Researcher: The target is a bacterial endonuclease, with this sequence: MNTFEKLYKELKRKYGPPKGQWSLWCKRPKTNKERGKVIIGAILTQRTNWRNVELAIKNLNQAKINSLQDIFRRGPKKIENLIKPSGFYKAKAQYLFNLAKFIIKNYGSLEKMKKEKTEKLKEELLQLKGIGPETADSILLYALDKPIFVIDEYTRRLVKKRKLAKNLSYNFLQKLFEKNLRKDFKLYQDFHALIVIDGKARFG

The starting nanobody, numbered sequentially like the target, is: QLQLVESGGGLVQAGGSMRLSCAASGSILFYQMGWHRQAPGKQRELVAAISGGKPEYDDSVKGRFTISRDNTKNTVYLQMNSLKVEDTAVYYCARRVSGIFSDLYWGQGTQVTVSS

Backbone model:
């Protein structure tokens, strides 16, 4: 058992299965409706905390905007006021609309999109304004069940503290984790979630 | 325990400039730093954020405000130009770890008052 597998088992033993805020994001299997909620959350969480995302989602639900299809139909202007709690809301409304339009026009449904190869999906997502590597990979892993490991600042801190690598670049760390773990999206979802849970418990 | 201390606020005339500073008691190197503001009777709103040297701004301040950071001094700045009366608020420094389900840590705030 290599260091990364041991670390996963250590964190799983310490915290148990991911719960609370992670209940939806680590739920398996997900309905298409649930996958859409993960995608909306991934955009809204940029530059803010999850409490603000919850307020924005509540506003969307009250306005009967519960899906990417609803976002595409209503347009970005209708979304702006509803997602104000998440900050940068004019930009985020446009990002949500562009992503909804891309999915509907190019794939028709999340079910069809999920069947596409990970590398092609990542390339396409990265071409969308407002979607960087972390957001793209979060969507791929948590909404589309793709075996791609997500790297964030919690990951970098853990790697530095445990002296797992000196190079903390996104691509290097992603390859390092994927190389040392079995290719399993279920493991990746839980492990990434546990890294975040551990990071918050240590530093708040 | 992390402390964030804002300074540089005060009274300024409309059209003027002001620079806010936020000193952190610990490293900010791997954190997203931000400025929020709260006018009397209004909700606290995100004004600017910077992660890995990449700034983002609310549309109401874009082109007038500049966020920057000095990782060696663990300090974040907000340069505010062409100030308007509606910019009057308490300005809060915030620290966030970039990632899903992150929390925000707040400073105590500094008052900015823009007079006509």
């Amino acid at each position: 058992m290599n260091t990364f597998e041991k670390l996963y088992k250590e964190l799983k033993r310490k915290y148990g299965p991911p719960k609370g805020q992670w209940s939806l994001w680590c739920k398996r299997p997900k309905t298409n409706k649930e996958r859409g909620k993960v995608i909306i959350g991934a955009i809204l969480t940029q530059r803010t905390n999850w409490r603000n995302v919850e307020l924005a989602i509540k506003n969307l639900n009250q306005a009967k905007i519960n899906s990417l299809q609803d976002i595409f139909r209503r347009g970005p202007k209708k979304i702006e006021n509803l997602i104000k709690p998440s900050g940068f809301y004019k930009a985020k409304a446009q990002y949500l609309f562009n992503l909804a339009k891309f999915i509907i026009k190019n794939y028709g449904s999340l079910e069809k999109m999920k069947k596409e190869k990970t590398e092609k999906l990542k390339e396409e997502l990265l071409q969308l304004k407002g979607i960087g590597p972390e957001t793209a990979d979060s969507i791929l892993l948590y909404a589309l069940d793709k075996p791609i490991f997500v790297i964030d600042e919690y990951t970098r801190r853990l790697v530095k503290k445990r002296k797992l690598a000196k190079n903390l670049s996104y691509n290097f760390l992603q390859k390092l984790f994927e190389k040392n773990l079995r290719k399993d999206f279920k493991l990746y979802q839980d492990f990434h979630a546990l890294i975040v849970i551990d990071g918050k418990a240590r530093f708040g | 325990q992390l402390q964030l201390v804002e300074s540089g606020g005060g009274l300024v005339q409309a059209g003027g400039s002001m620079r806010l500073s936020c000193a952190a008691s610990g490293s900010i190197l791997f954190y997203q730093m931000g400025w929020h503001r709260q006018a009397p009777g209004k909700q606290r709103e995100l004004v600017a954020a910077i992660s890995g040297g990449k700034p983002e701004y609310d549309d109401s301040v874009k082109g007038r405000f500049t966020i920057s950071r000095d990782n060696t001094k663990n300090t974040v700045y907000l340069q505010m130009n062409s100030l308007k009366v509606e910019d009057t608020a308490v300005y809060y420094c915030a620290r966030r770890v970039s990632g899903i389900f992150s929390d925000l840590y707040w400073g105590q705030g500094t008052q900015v008052t823009v007079s006509s």

Modeller: All structures and outcomes here are computed predictions, not laboratory measurements.

Researcher: The first candidate changes isoleucine 100 to leucine and phenylalanine 101 to proline, in the binder's CDR3 loop. What happens?

Modeller: It is a far poorer predicted binder. Originally, both residues rest against target Trp22 and Trp25, while Phe101 also meets Gln21 and Trp50 and hydrogen-bonds through its backbone to Lys200. The candidate cannot be placed reliably. Proline removes an aromatic ring and constrains the backbone, but either edit could be responsible.

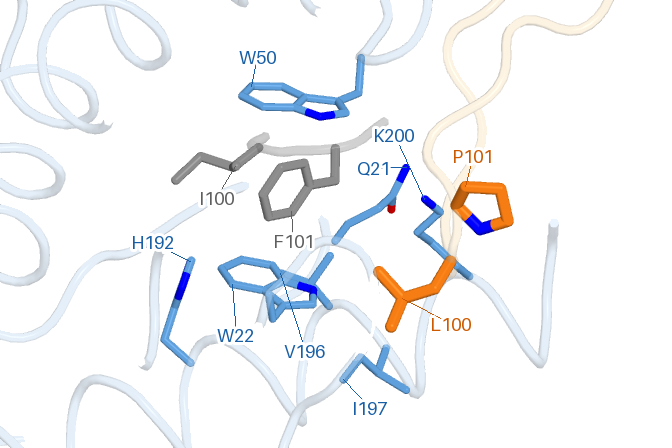
Isoleucine 100 to leucine and phenylalanine 101 to proline, overlaid on the earlier pose, with old side chains gray, new ones orange and target residues, including Trp22 and Lys200, blue. Throughout, dashed lines are the polar contacts of just the one model drawn; the description keeps to bonds found in a majority of the models.

Researcher: What about phenylalanine 101 to glutamate with aspartate 103 to glutamine, also in CDR3?

Modeller: That is a large predicted loss. No dependable pose emerges, but the edits replace a ring beside the target's tryptophans with a charge and remove the acid that pairs with target Lys200. Both could be costly.

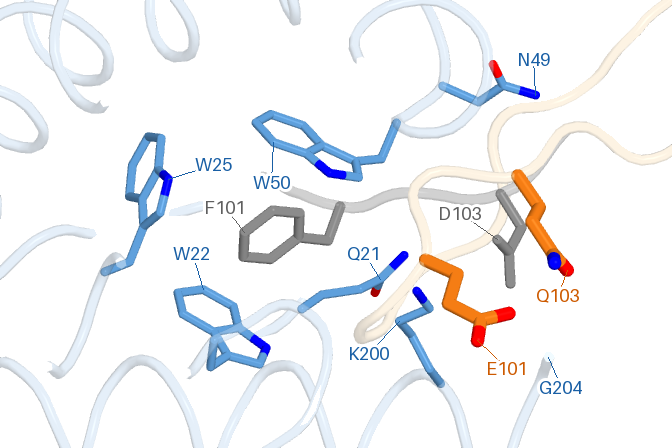
Phenylalanine 101 to glutamate and aspartate 103 to glutamine, overlaid on the earlier pose near target Trp22, Trp25 and Lys200.

Researcher: And valine 97 to glycine alone, in the same loop?

Modeller: It is predicted to weaken binding. Valine sits against target Glu153, Tyr154 and Arg157, whereas glycine only grazes Glu153. The backbone hydrogen bond from binder Ser98 to that glutamate also disappears, as do some contacts with target Arg47. Although binder residues 100 and 101 gain contacts, the loop seems to need valine's packing or its more restrained backbone.

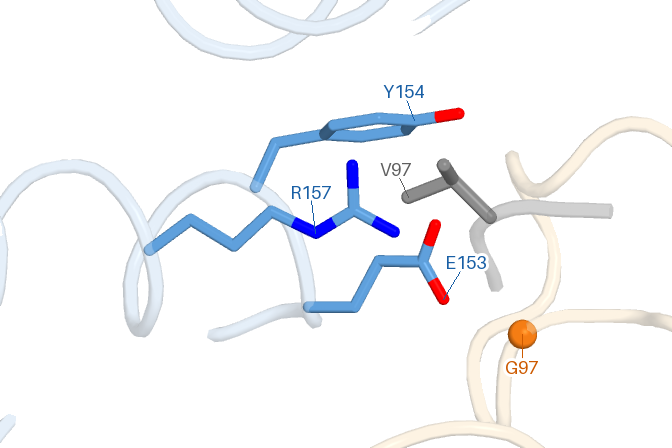
Valine 97 to glycine, beside target Glu153, Tyr154 and Arg157.

Researcher: How does glutamate 56 to phenylalanine in CDR2 fare with serine 102 to methionine in CDR3?

Modeller: Predicted binding is much weaker, and the pose is uncertain. Binder Glu56 touches target Phe88 and forms a salt bridge with Arg47, which phenylalanine cannot do. Binder Ser102 only brushes the target, though methionine may be too bulky there. The effects cannot be separated.

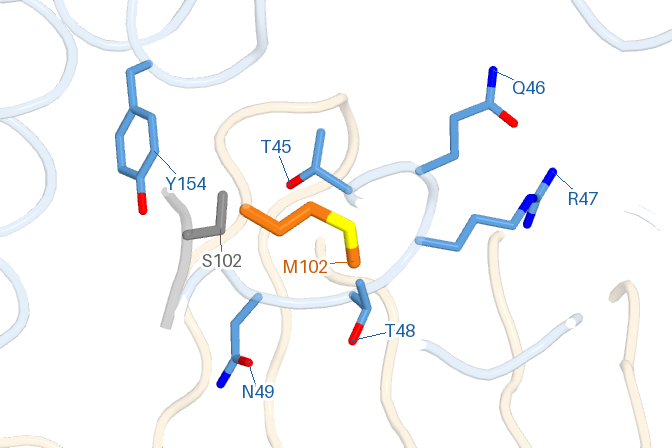
Serine 102 to methionine, near target Thr48, Asn49 and Tyr154.

Researcher: Suppose tyrosine 31 to serine, in CDR1, accompanies phenylalanine 101 to proline?

Modeller: The predicted loss is large, so the starting design remains the incumbent. Binder Tyr31 makes only glancing contact with target Arg157, which makes losing the well-packed Phe101 the likelier cause. With paired edits and no trustworthy pose, that remains an inference.

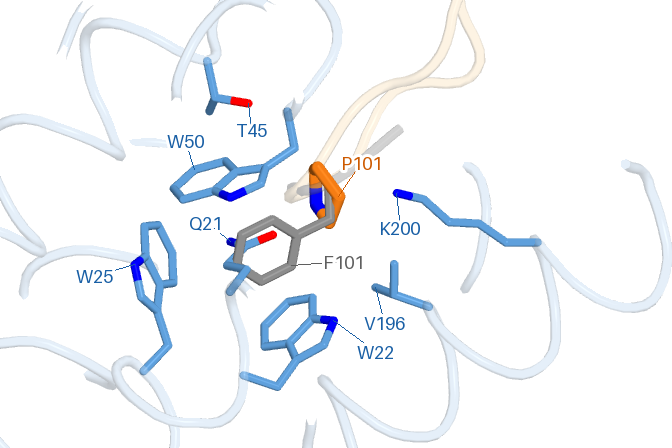
Phenylalanine 101 to proline, near target Trp22, Trp25 and Trp50.

Researcher: What does isoleucine 100 to leucine do by itself?

Modeller: It is predicted to strengthen binding, and this candidate becomes the incumbent. Leucine keeps the contacts with target Trp22 and Trp25 and adds Ser138, Tyr142 and His192. It is the same size as isoleucine but branches farther from the backbone, which apparently fits better. This also points to proline as the first candidate's problem.

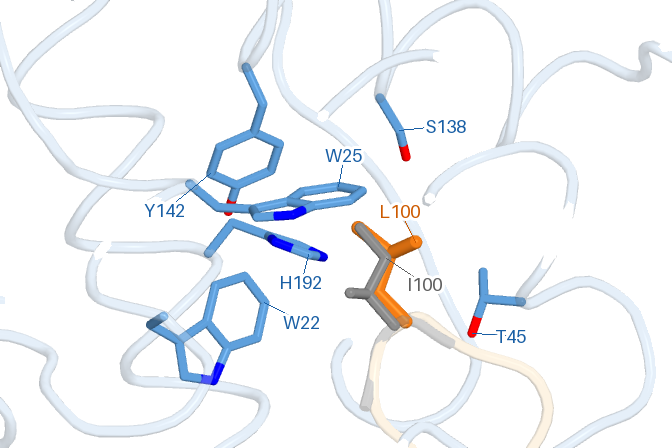
Isoleucine 100 to leucine, among target Trp22, Trp25, Ser138, Tyr142 and His192.

Researcher: Next, what of serine 98 to arginine and glycine 99 to serine, in CDR3?

Modeller: Together they give a predicted gain, and both carry forward. Arg98 keeps the backbone hydrogen bond to target Glu153. Where glycine made little contact, Ser99 hydrogen-bonds to target Asp152 and lies against Tyr154. Binder Leu100 also trades the target's tryptophans and Tyr142 for Thr45 and Gln46. A hydroxyl suits a neighbouring aspartate, though neither edit can take sole credit.

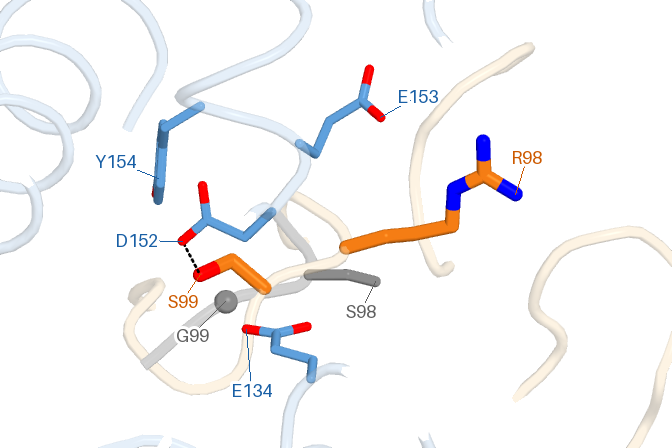
Serine 98 to arginine and glycine 99 to serine, beside target Asp152, Glu153 and Tyr154.

Researcher: Staying in that loop, how about serine 99 to threonine with aspartate 103 to tyrosine?

Modeller: This is a much poorer predicted binder than the incumbent. Thr99 keeps serine's contacts and adds a hydrogen bond to target Glu134. Tyr103 touches target Lys200 and Gly204 but forfeits the salt bridge to the lysine, and binder Tyr31 loses the hydrogen bond it now makes to target Arg157. Those losses may outweigh the new contacts.

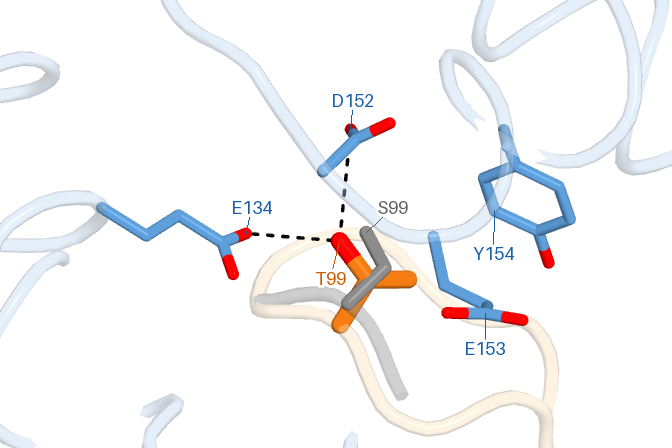
Serine 99 to threonine, near target Glu134, Asp152 and Tyr154.

Researcher: In CDR1, what follows from phenylalanine 30 to tyrosine and glutamine 32 to leucine?

Modeller: The pair is predicted to weaken binding. Binder position 30 keeps its backbone hydrogen bond to target Arg157. Leu32 still touches target Arg47 but cannot reproduce glutamine's hydrogen bond to its backbone, which plausibly explains the loss.

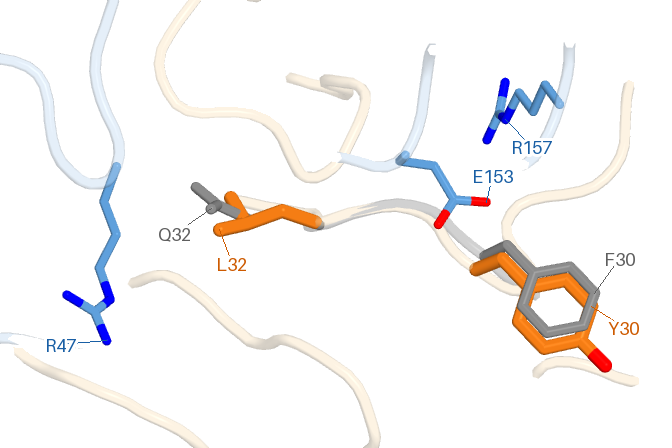
Phenylalanine 30 to tyrosine and glutamine 32 to leucine, with target Arg47, Glu153 and Arg157.

Researcher: And tyrosine 31 to aspartate with phenylalanine 101 to valine?

Modeller: They bring a large predicted loss. Asp31 replaces tyrosine's packing and hydrogen bond at target Arg157 with a salt bridge. In the incumbent, Phe101 contacts target Trp22, Trp25, His192 and Val196; the smaller valine misses His192. Binder Gln32 also loses its hydrogen bond. The new charge pair apparently cannot compensate.

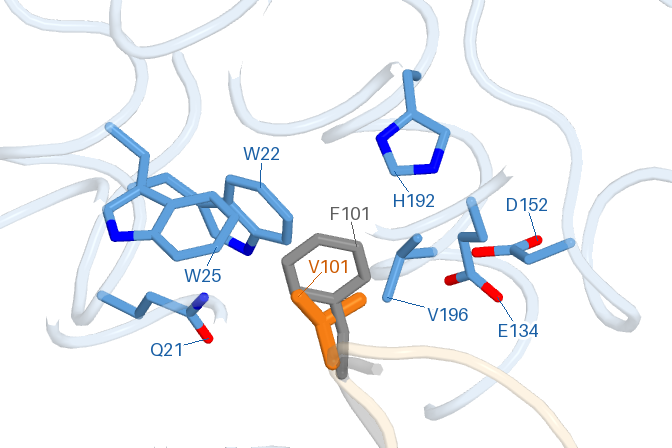
Phenylalanine 101 to valine, among target Trp22, Trp25, His192 and Val196.

Researcher: What about phenylalanine 101 to tyrosine and leucine 104 to arginine, both in CDR3?

Modeller: Predicted binding falls sharply, with no reliable placement. Tyrosine adds a hydroxyl in largely nonpolar surroundings, and arginine introduces a charge where leucine lay against target Asn49. Either might disrupt the fit.

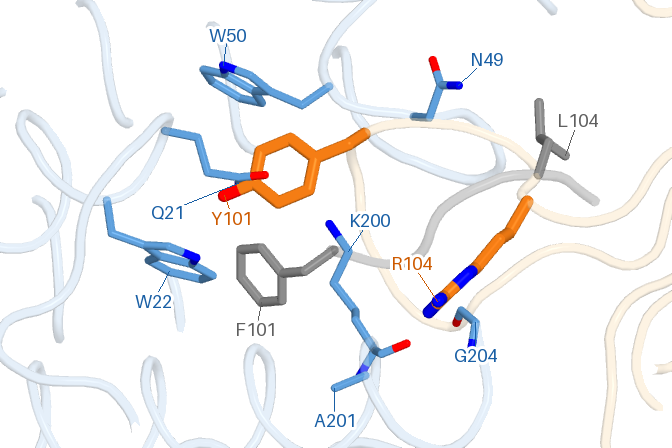
Phenylalanine 101 to tyrosine and leucine 104 to arginine, overlaid on the earlier pose near target Trp22, Asn49 and Lys200.

Researcher: How does phenylalanine 101 to isoleucine do alone?

Modeller: It is predicted to weaken binding greatly. The new contacts are uncertain, but this edit isolates the position. Being hydrophobic seems insufficient: the target's tryptophans and histidine probably favor a flat ring over a branched chain.

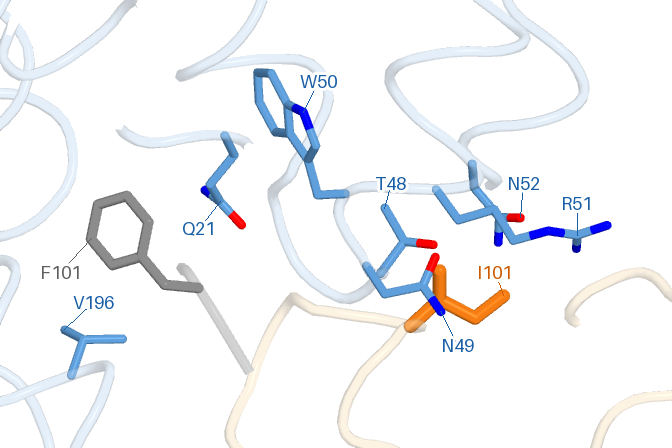
Phenylalanine 101 to isoleucine, overlaid on the earlier pose near target Gln21, Trp50 and Val196.

Researcher: What about phenylalanine 101 to tryptophan, together with valine 97 to leucine?

Modeller: That makes a poorer predicted binder, and the incumbent stands. Leu97 has the same partners as valine, while Trp101 keeps phenylalanine's and adds target Ser138 and Tyr142. The contacts do not explain the loss, although crowding is possible.

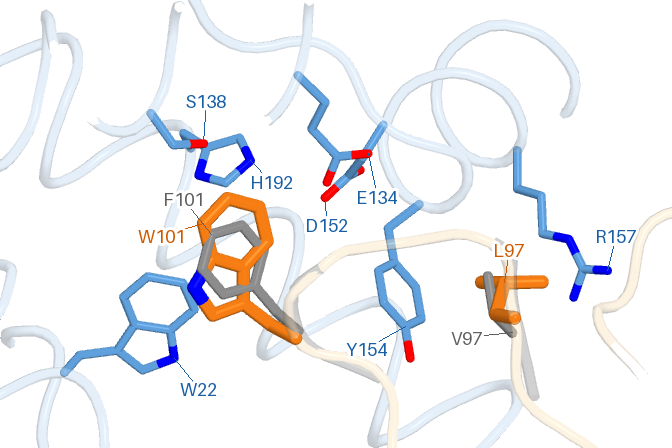
Phenylalanine 101 to tryptophan and valine 97 to leucine, with target Trp22, Ser138, Tyr154 and His192.

Researcher: What comes of glutamine 32 to glutamate with leucine 104 to phenylalanine?

Modeller: This better predicted binder becomes the incumbent. Glu32 exchanges glutamine's contacts with target Arg47 for a salt bridge, and Phe104 covers target Thr48 as well as Asn49. Charge pairing, broader packing or both seem to outweigh losing binder Asp103's salt bridge and binder Ala49's contact with target Phe88.

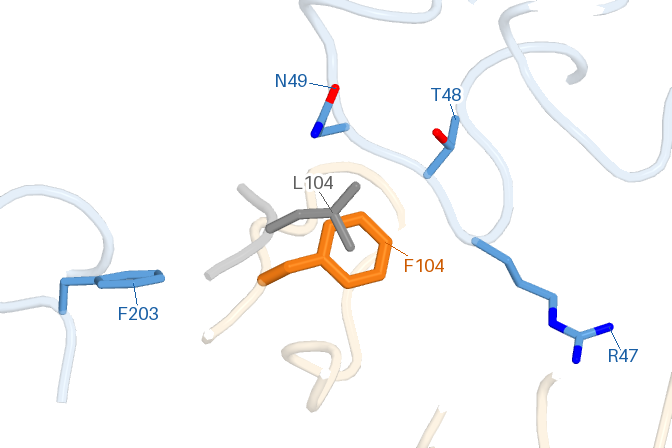
Leucine 104 to phenylalanine, beside target Thr48 and Asn49.

Researcher: And glutamate 56 to valine, with phenylalanine 104 back to leucine?

Modeller: The result is a predicted loss. Val56 touches target Arg47 and Phe88 but offers the arginine no charge partner, and Leu104 no longer reaches target Thr48. Binder Asp103 regains its salt bridge, apparently without making up the difference.

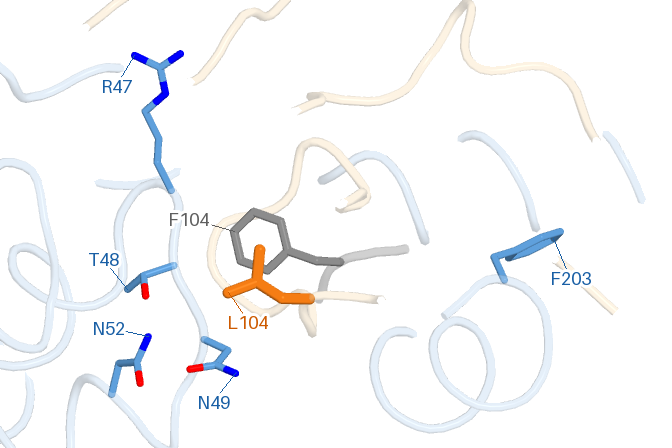
Phenylalanine 104 to leucine, near target Thr48, Asn49 and Asn52.

Researcher: In CDR3, how do arginine 98 back to serine and tyrosine 105 to phenylalanine fare?

Modeller: They are predicted to weaken binding severely, leaving no credible pose. Binder Tyr105 rests on target Phe203 and hydrogen-bonds to Arg157, so its hydroxyl may matter. Arg98 bonds through its backbone, as serine did earlier, but its charge may suit the acidic patch around target Glu153. Neither explanation is established.

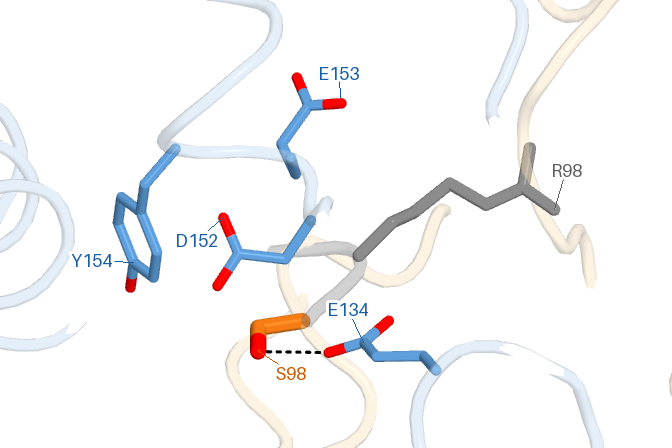
Arginine 98 to serine, near target Glu134, Asp152 and Glu153.

Researcher: What about serine 51 to aspartate and glutamate 56 to aspartate, in CDR2?

Modeller: That is a predicted gain, and both edits are kept. Binder position 51 has no persistent target contact before or after. The shorter Asp56 retains the contact with target Phe88 and the salt bridge to Arg47, and now packs against that arginine too. Binder Asp103 recovers its salt bridge to target Lys200. A closer fit or the extra negative charge could contribute.

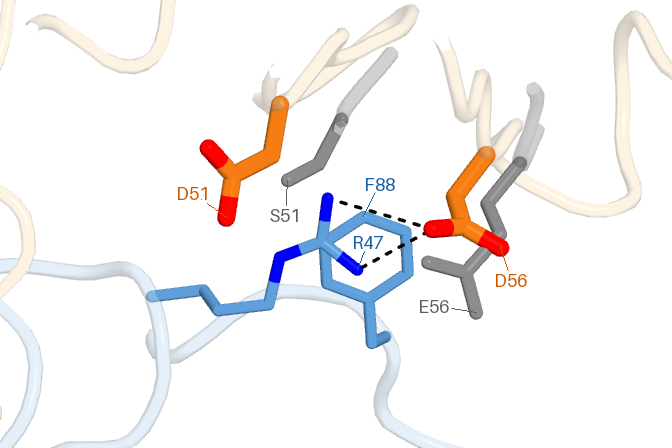
Serine 51 to aspartate and glutamate 56 to aspartate, with target Arg47 and Phe88.

Researcher: Which design is best overall?

Modeller: This incumbent, a far better predicted binder than the start. It carries Glu32, Asp51, Asp56, Arg98, Ser99, Leu100 and Phe104: QLQLVESGGGLVQAGGSMRLSCAASGSILFYEMGWHRQAPGKQRELVAAIDGGKPDYDDSVKGRFTISRDNTKNTVYLQMNSLKVEDTAVYYCARRVRSLFSDFYWGQGTQVTVSS

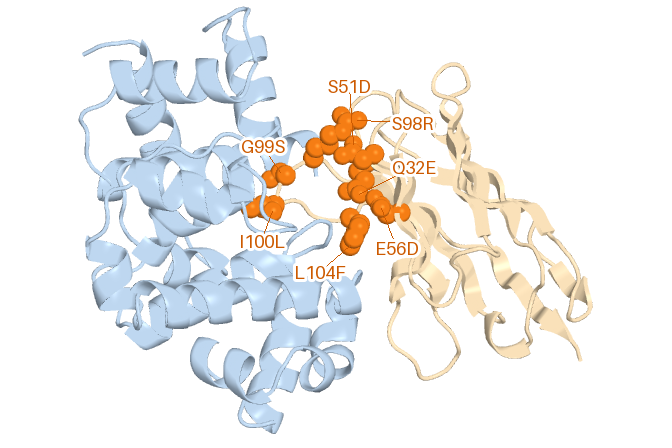
The final complex, with the target pale blue, the binder pale orange and side chains that differ from the start as orange spheres.

Researcher: What does this target want from a binder?

Modeller: The predictions favor a closely fitted CDR3. Binder Phe101 lies against target Trp22, Trp25, His192 and Val196, and binder Val97 against target Glu153, Tyr154 and Arg157, while leucine beats isoleucine at position 100. Single edits support these choices.

Paired edits give less certain guidance. They favor acids at binder positions 32 and 56 for target Arg47, aspartate at 103 for target Lys200, serine at 99 for target Asp152, and phenylalanine at 104 for target Thr48 and Asn49. They also favor keeping binder Tyr31, Arg98 and Tyr105, although the final contacts do not explain the latter two.

Above all, the predictions argue against replacing binder Phe101, since every candidate that does so fares worse, even with another aromatic ring. They also disfavor glycine at 97 and nonpolar side chains at 32 or 56, and suggest that adding contacts through bulk alone is no guarantee of a gain.